The binder covers a long, mostly helical surface of its target, a Eubacteriales protein annotated as "Transposase and inactivated derivatives". Leucines and aromatic side chains lie among charged ones there, and the 79-residue minibinder meets them with two helices.

Target sequence: MKRKRNFKEQLIQEAQEVGNTLSVARRHGVSPKTLYRWIQDCKHKAWEETAADAKKVTAYIPSPQEFRKMEKENNTLKKLLGEKDLEIAILRDLVKKTRPGFLTE

Starting binder: SDSDEEIEELEFFIQEAMQRLMQYQRILRNMFRQADNAQNPGEKIAISAQIKIFLQFYLDEMESFRRLIEQYLEEERRQ

Co-folded model of the target and the binder:
């Protein structure tokens, strides 16, 4: 039998479905910081497991067409990353207007 | 007040999300550099597949960050 995972997992799942960690924590009488921490721990573990699995991917010899398609896709993904970088900067500026000094790093 | 405490909690969550976003950006930029520098076409393909997988985590965290910012700005407006 799993120890406390059923209750903890249920709250994590509900918070993800509702999209509002604060409201879910308050409804269940759990500290919002505690529930947020549980969610972040879950995300961190998923990232670490994905990283370990990804390192097991072995190289192969691609066709020229496959290689060219990958190169174009990589360039598109680089642009996407840059666009999200800009969006983060815009959101930081919005918050700084409300609370100067917040998110200074 | 209750609203002040909620705003402080949102600020904490936003700071944590920003740190994770910056970490993911750093990792993804490094992976792109590794793909660019790889001499073997097969190695480039493998790294590119990894980039797509990790990029999804970044996009998900970005969505979470956006939602937190929206909640924060709404709570500040109510005060």
């Amino acid at each position: 039998m799993k120890r406390k995972r059923n209750f903890k997992e249920q709250l994590i799942q509900e918070a993800q479905e509702v999209g509002n960690t604060l409201s879910v924590a308050r409804r269940h009488g759990v500290s919002p910081k505690t529930l947020y921490r549980w969610i972040q721990d879950c995300k961190h573990k998923a990232w670490e497991e994905t990283a370990a699995d990804a390192k097991k991917v072995t190289a192969y010899i691609p066709s020229p067409q496959e290689f060219r398609k990958m190169e174009k896709e990589n360039n598109t993904l680089k642009k996407l990353l840059g666009e999200k970088d800009l969006e983060i900067a815009i959101l930081r500026d919005l918050v700084k207007k409300t609370r100067p000094g917040f998110l200074t790093e | 007040s209750d609203s002040d405490e909620e705003i402080e909690e949102l600020e904490f969550f936003i700071q944590e999300a920003m740190q994770r976003l910056m970490q993911y950006q750093r990792i993804l930029r490094n992976m792109f550099r590794q793909a660019d520098n790889a001499q073997n076409p097969g190695e480039k393909i493998a790294i590119s597949a990894q980039i797509k997988i990790f990029l999804q985590f970044y996009l998900d965290e970005m969505e979470s960050f956006r939602r937190l910012i929206e909640q924060y700005l709404e709570e500040e407006r109510r005060q």

Nothing here has been measured, so structures and changes in binding alike are computed predictions. Each variant is compared with the reference, the best design so far, which at first is the starting binder.

What does S48A/R66L do in the second helix? This variant is predicted to bind far worse. Binder A48 still touches target M70 but cannot make serine's hydrogen bond to N74, while binder L66 trades a salt bridge with target E87 for contact with L91. Lost polar pairing may be responsible, though neither substitution is tested alone.

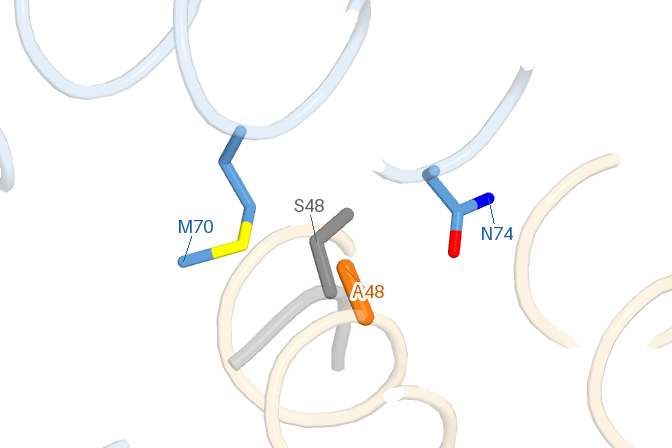
S48A beside target M70 and N74, with the old side chain gray, the new one orange and target residues blue. Throughout, dashed lines are the polar contacts of just the one model drawn; the description keeps to bonds found in a majority of the models.

How does E9A/K44L fare? Predicted binding is about the same. In the first helix, alanine largely withdraws from target L22 and P32. In the second, leucine keeps target F67 and adds M70, so loss and gain may cancel.

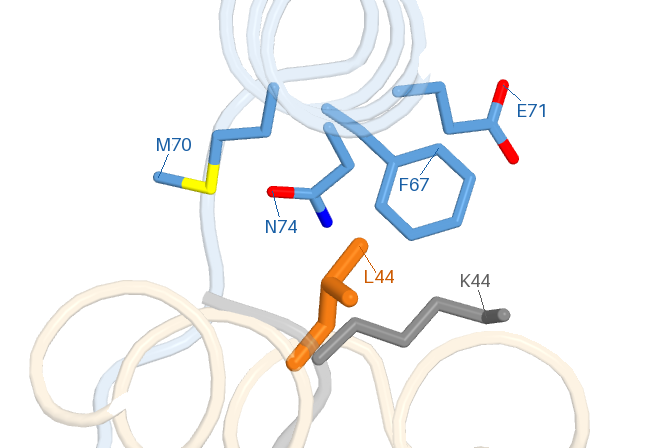
K44L with target F67, M70, E71 and N74.

What follows from E11D/Q25V in the first helix? The pair is predicted to bind worse. Binder D11 retains the salt bridge to target R99 but loses F102. Valine cannot replace binder Q25's hydrogen bond to target D85 and scarcely reaches that residue.

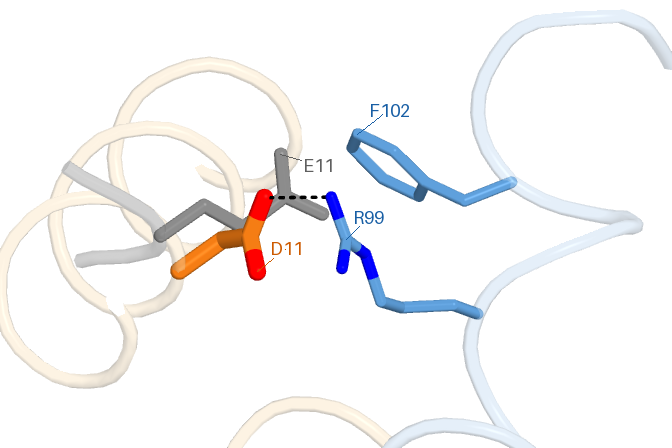
E11D with target R99 and F102.

What if the first helix takes F13I/F32L? It is predicted to bind worse. Binder I13 keeps target P32 and Y36 but loses L22, K33 and a backbone hydrogen bond to Y36. Binder L32 gives up target L77 and L81. The smaller side chains probably cover these patches less fully than the rings.

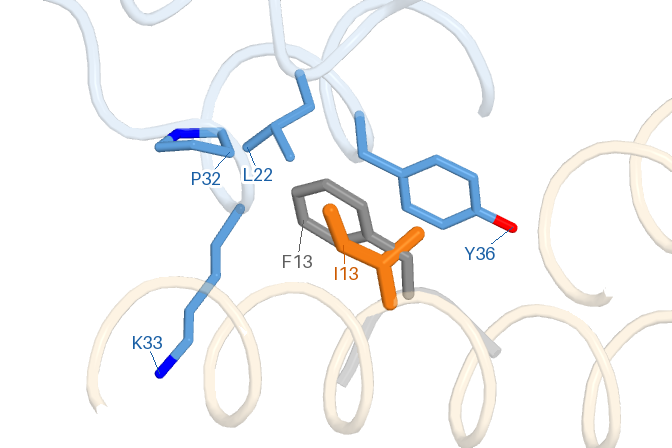
F13I with target L22, P32, K33 and Y36.

Does F12Q/L73T matter? Expected binding hardly moves. Binder Q12 only grazes target K33, against which phenylalanine rests, while T73, late in the binder's second helix, sits more closely against target L94.

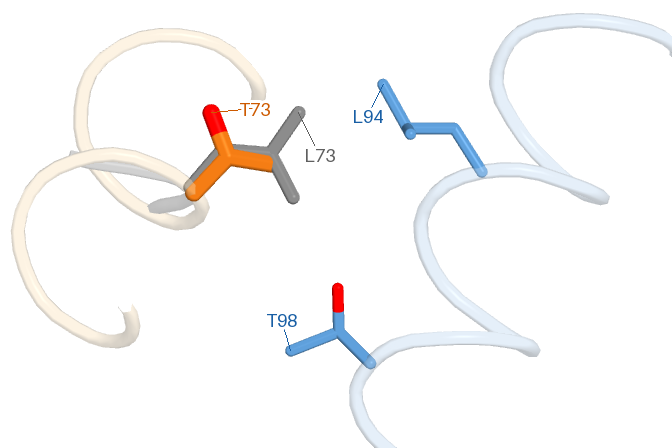
L73T with target L94 and T98.

Where does E11D/G42A land? It is predicted to bind about as well as the reference. This time binder D11 keeps target F102 and loses R99, which pairs with binder E76 instead. Early in the second helix, alanine's methyl group meets target Y60. Tolerance of E11D here casts suspicion on Q25V in the earlier pair, although G42A could be compensating.

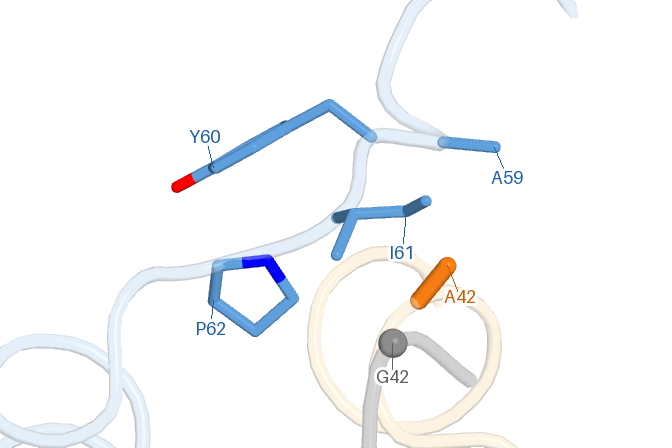
G42A with target A59, Y60, I61 and P62.

What comes of F32Y/F54M, one substitution in each helix? The model expects worse binding. Binder Y32 holds target K78 and L81 but loses N74 and L77, perhaps because its hydroxyl shifts the ring. Binder M54 keeps only target W47, whereas phenylalanine also covers T50, A51 and A54.

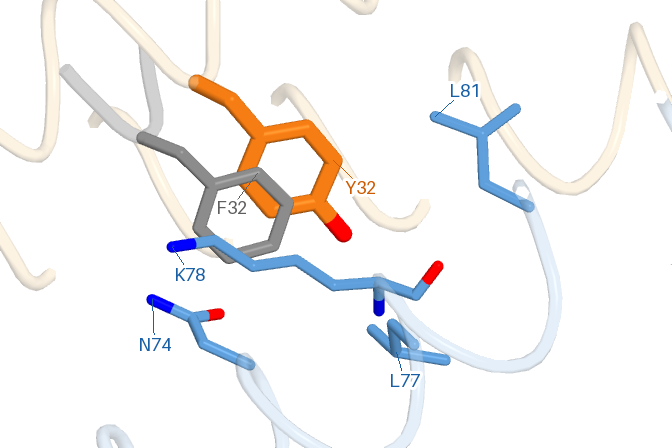
F32Y with target N74, L77, K78 and L81.

And F32W/K52R? Predicted binding is essentially unchanged. Tryptophan spans target N74, L77, K78 and L81, just as phenylalanine does. In the second helix, binder R52 preserves the salt bridge to target E73 and adds hydrogen bonds to N74 and the M70 backbone, with no evident net benefit.

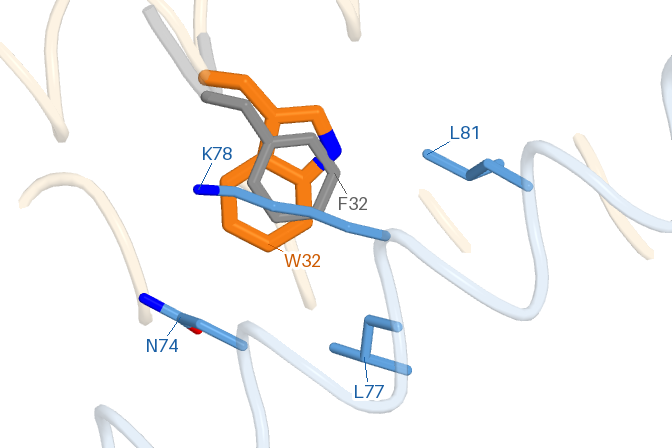
F32W with target N74, L77, K78 and L81.

How does the first helix respond to I14W/R29H? The variant is predicted to bind worse. Bulky binder W14 lies against target V95, T98 and R99 instead of F102 and L103. Binder H29 touches target L81 and hydrogen-bonds to D85, but the salt bridge there is gone. Either displaced packing or lost charge could be the cost.

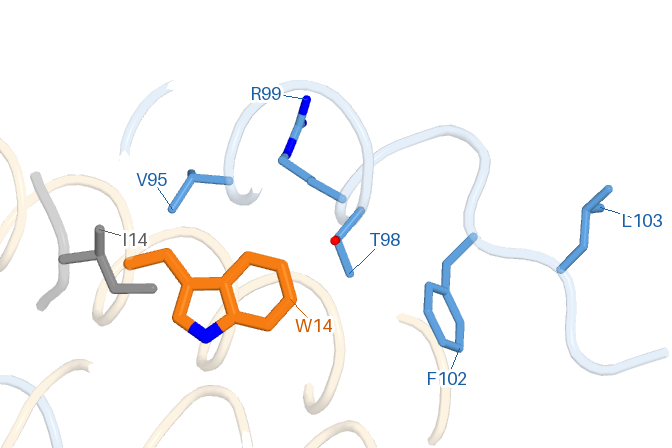
I14W with target V95, T98, R99, F102 and L103.

What about M62F/R66H in the second helix? It comes out level in predicted binding. Binder F62 adds target K84 and L91 to methionine's E87 and I88. Binder H66 leaves the like-charged target K84, loses the E87 salt bridge and touches L91. That bridge thus looks dispensable here, which tentatively implicates S48A in the first variant.

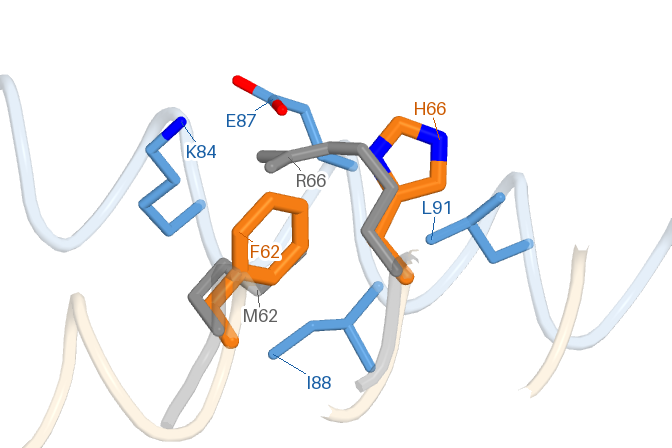
M62F/R66H with target K84, E87, I88 and L91.

What is the effect of E9D/F12L, early in the first helix? This variant is predicted to bind better and becomes the reference. Binder E9 rests on target L22 and P32, whereas D9 forms a salt bridge with target K33, plausibly a better setting for a carboxylate. Binder L12 maintains contact with that lysine, and binder Q71 gains a hydrogen bond to the backbone of target G19. The two substitutions share the credit.

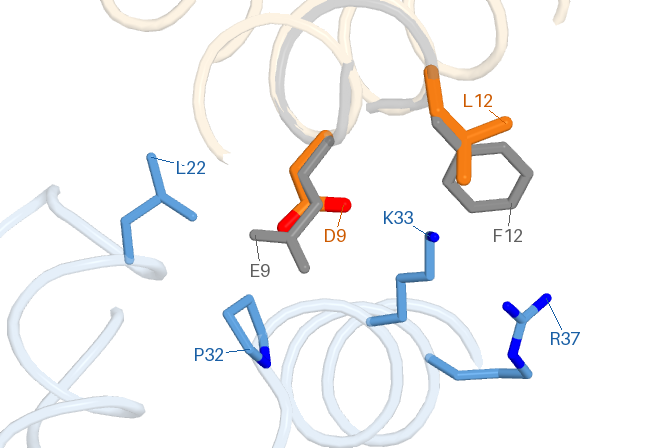
E9D/F12L with target L22, P32, K33 and R37.

How does D9E/I53V compare with this reference? It is predicted to bind worse. The restored glutamate leaves target K33 for L22, P32 and a salt bridge with R26. In the second helix, valine touches target T50 as isoleucine does. This suggests that the acid's partner matters, although the smaller valine may contribute.

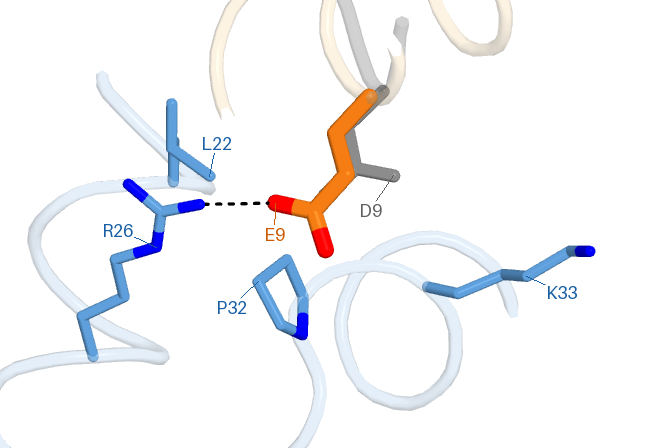
D9E with target L22, R26, P32 and K33.

What happens with L12F/L59K? Predicted binding is far worse. Binder residue 12 touches target K33 either way. Binder K59, in the second helix, keeps target L80 but loses leucine's contact with K84. Repulsion between the lysines is a plausible cause, but the restored phenylalanine cannot be excluded.

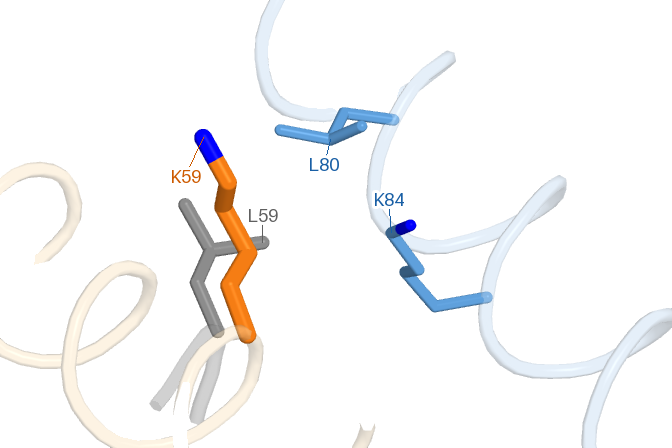
L59K with target L80 and K84.

Does K44Q/L73I, at opposite ends of the second helix, change anything? The variant is predicted to bind much as before. Glutamine preserves this reference's contacts with target F67 and M70, so binder position 44 seems not to need a charge. Isoleucine keeps target L94 and lets go of T98.

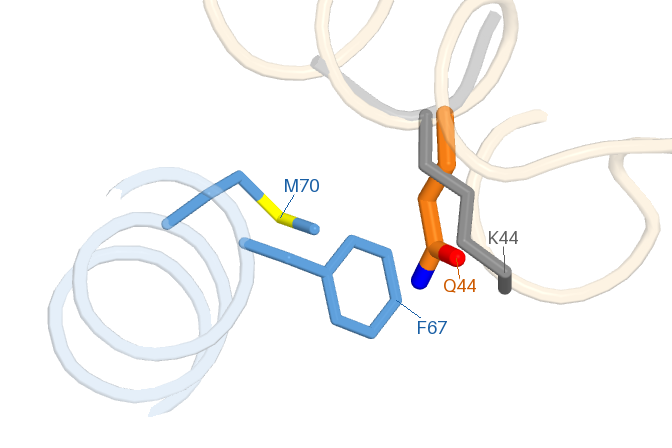
K44Q with target F67 and M70.

What does I53L/E63R bring to the second helix? It is predicted to bind better and is carried forward as the reference. Binder residue 53 shifts from target T50 to A54, while residue 63 has no lasting target contact before or after. Elsewhere, binder R20 gains a hydrogen bond to target Y36, and binder E61 loses its salt bridge to target K43. These contacts do not clearly explain the gain.

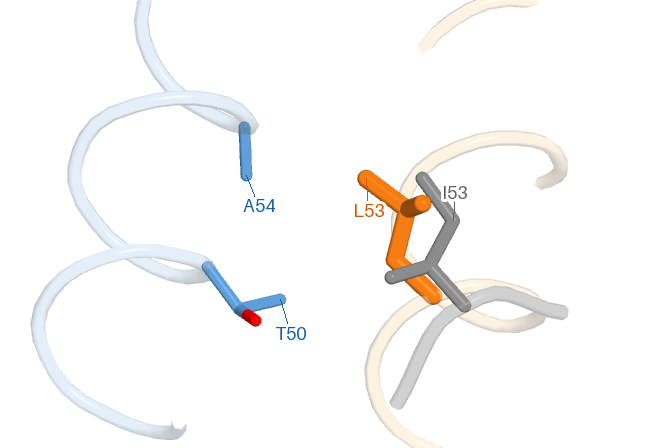
I53L with target T50 and A54.

How does E11Y/I27L do in the first helix? Predicted binding stays about the same. Tyrosine exchanges the salt bridge to target R99 for broader packing across V95, R99 and F102, possibly an even trade. Leucine rests on target W47 as isoleucine does.

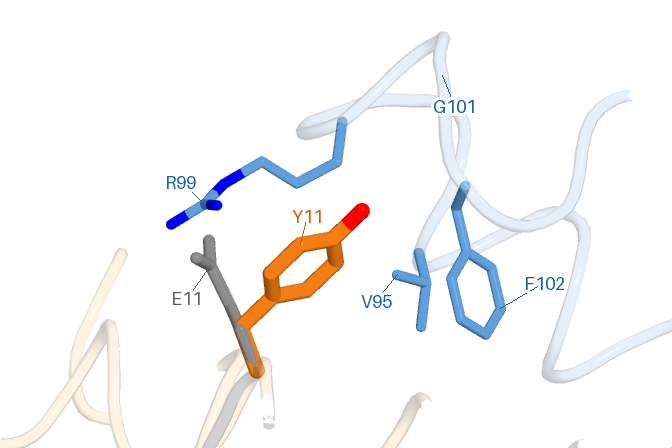
E11Y with target V95, R99, G101 and F102.

The best design overall carries E9D/F12L/I53L/E63R and is predicted to bind better than the starting binder, with a confidently modelled interface.

Final sequence: SDSDEEIEDLELFIQEAMQRLMQYQRILRNMFRQADNAQNPGEKIAISAQIKLFLQFYLDEMRSFRRLIEQYLEEERRQ

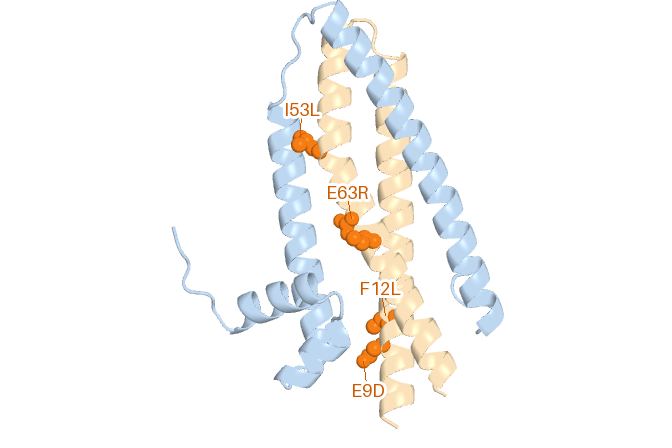
The final complex, with the target pale blue, the binder pale orange and side chains that differ from the start as orange spheres.

Against this target, the predictions favor a long hydrophobic face supported by polar partners. On the binder, that means phenylalanine or tryptophan at 32 for the target's L77 and L81 patch, F13 for target P32 and Y36, F54 for target W47 through A54, I14 for target F102 and L103, and L59 for target L80 and K84. The favored polar pairs are binder D9 with target K33, binder S48 with target N74, and binder Q25 and R29 with target D85. Binder L12, L53 and R63 accompany the predicted gains, while positions 11, 44 and 73 appear more permissive.

The predictions disfavor shrinking the binder's aromatics at 13, 32 and 54, placing tyrosine at 32, tryptophan at 14 or lysine at 59, and removing those polar partners. Because every variant changes two residues, each preference for a single position remains an inference.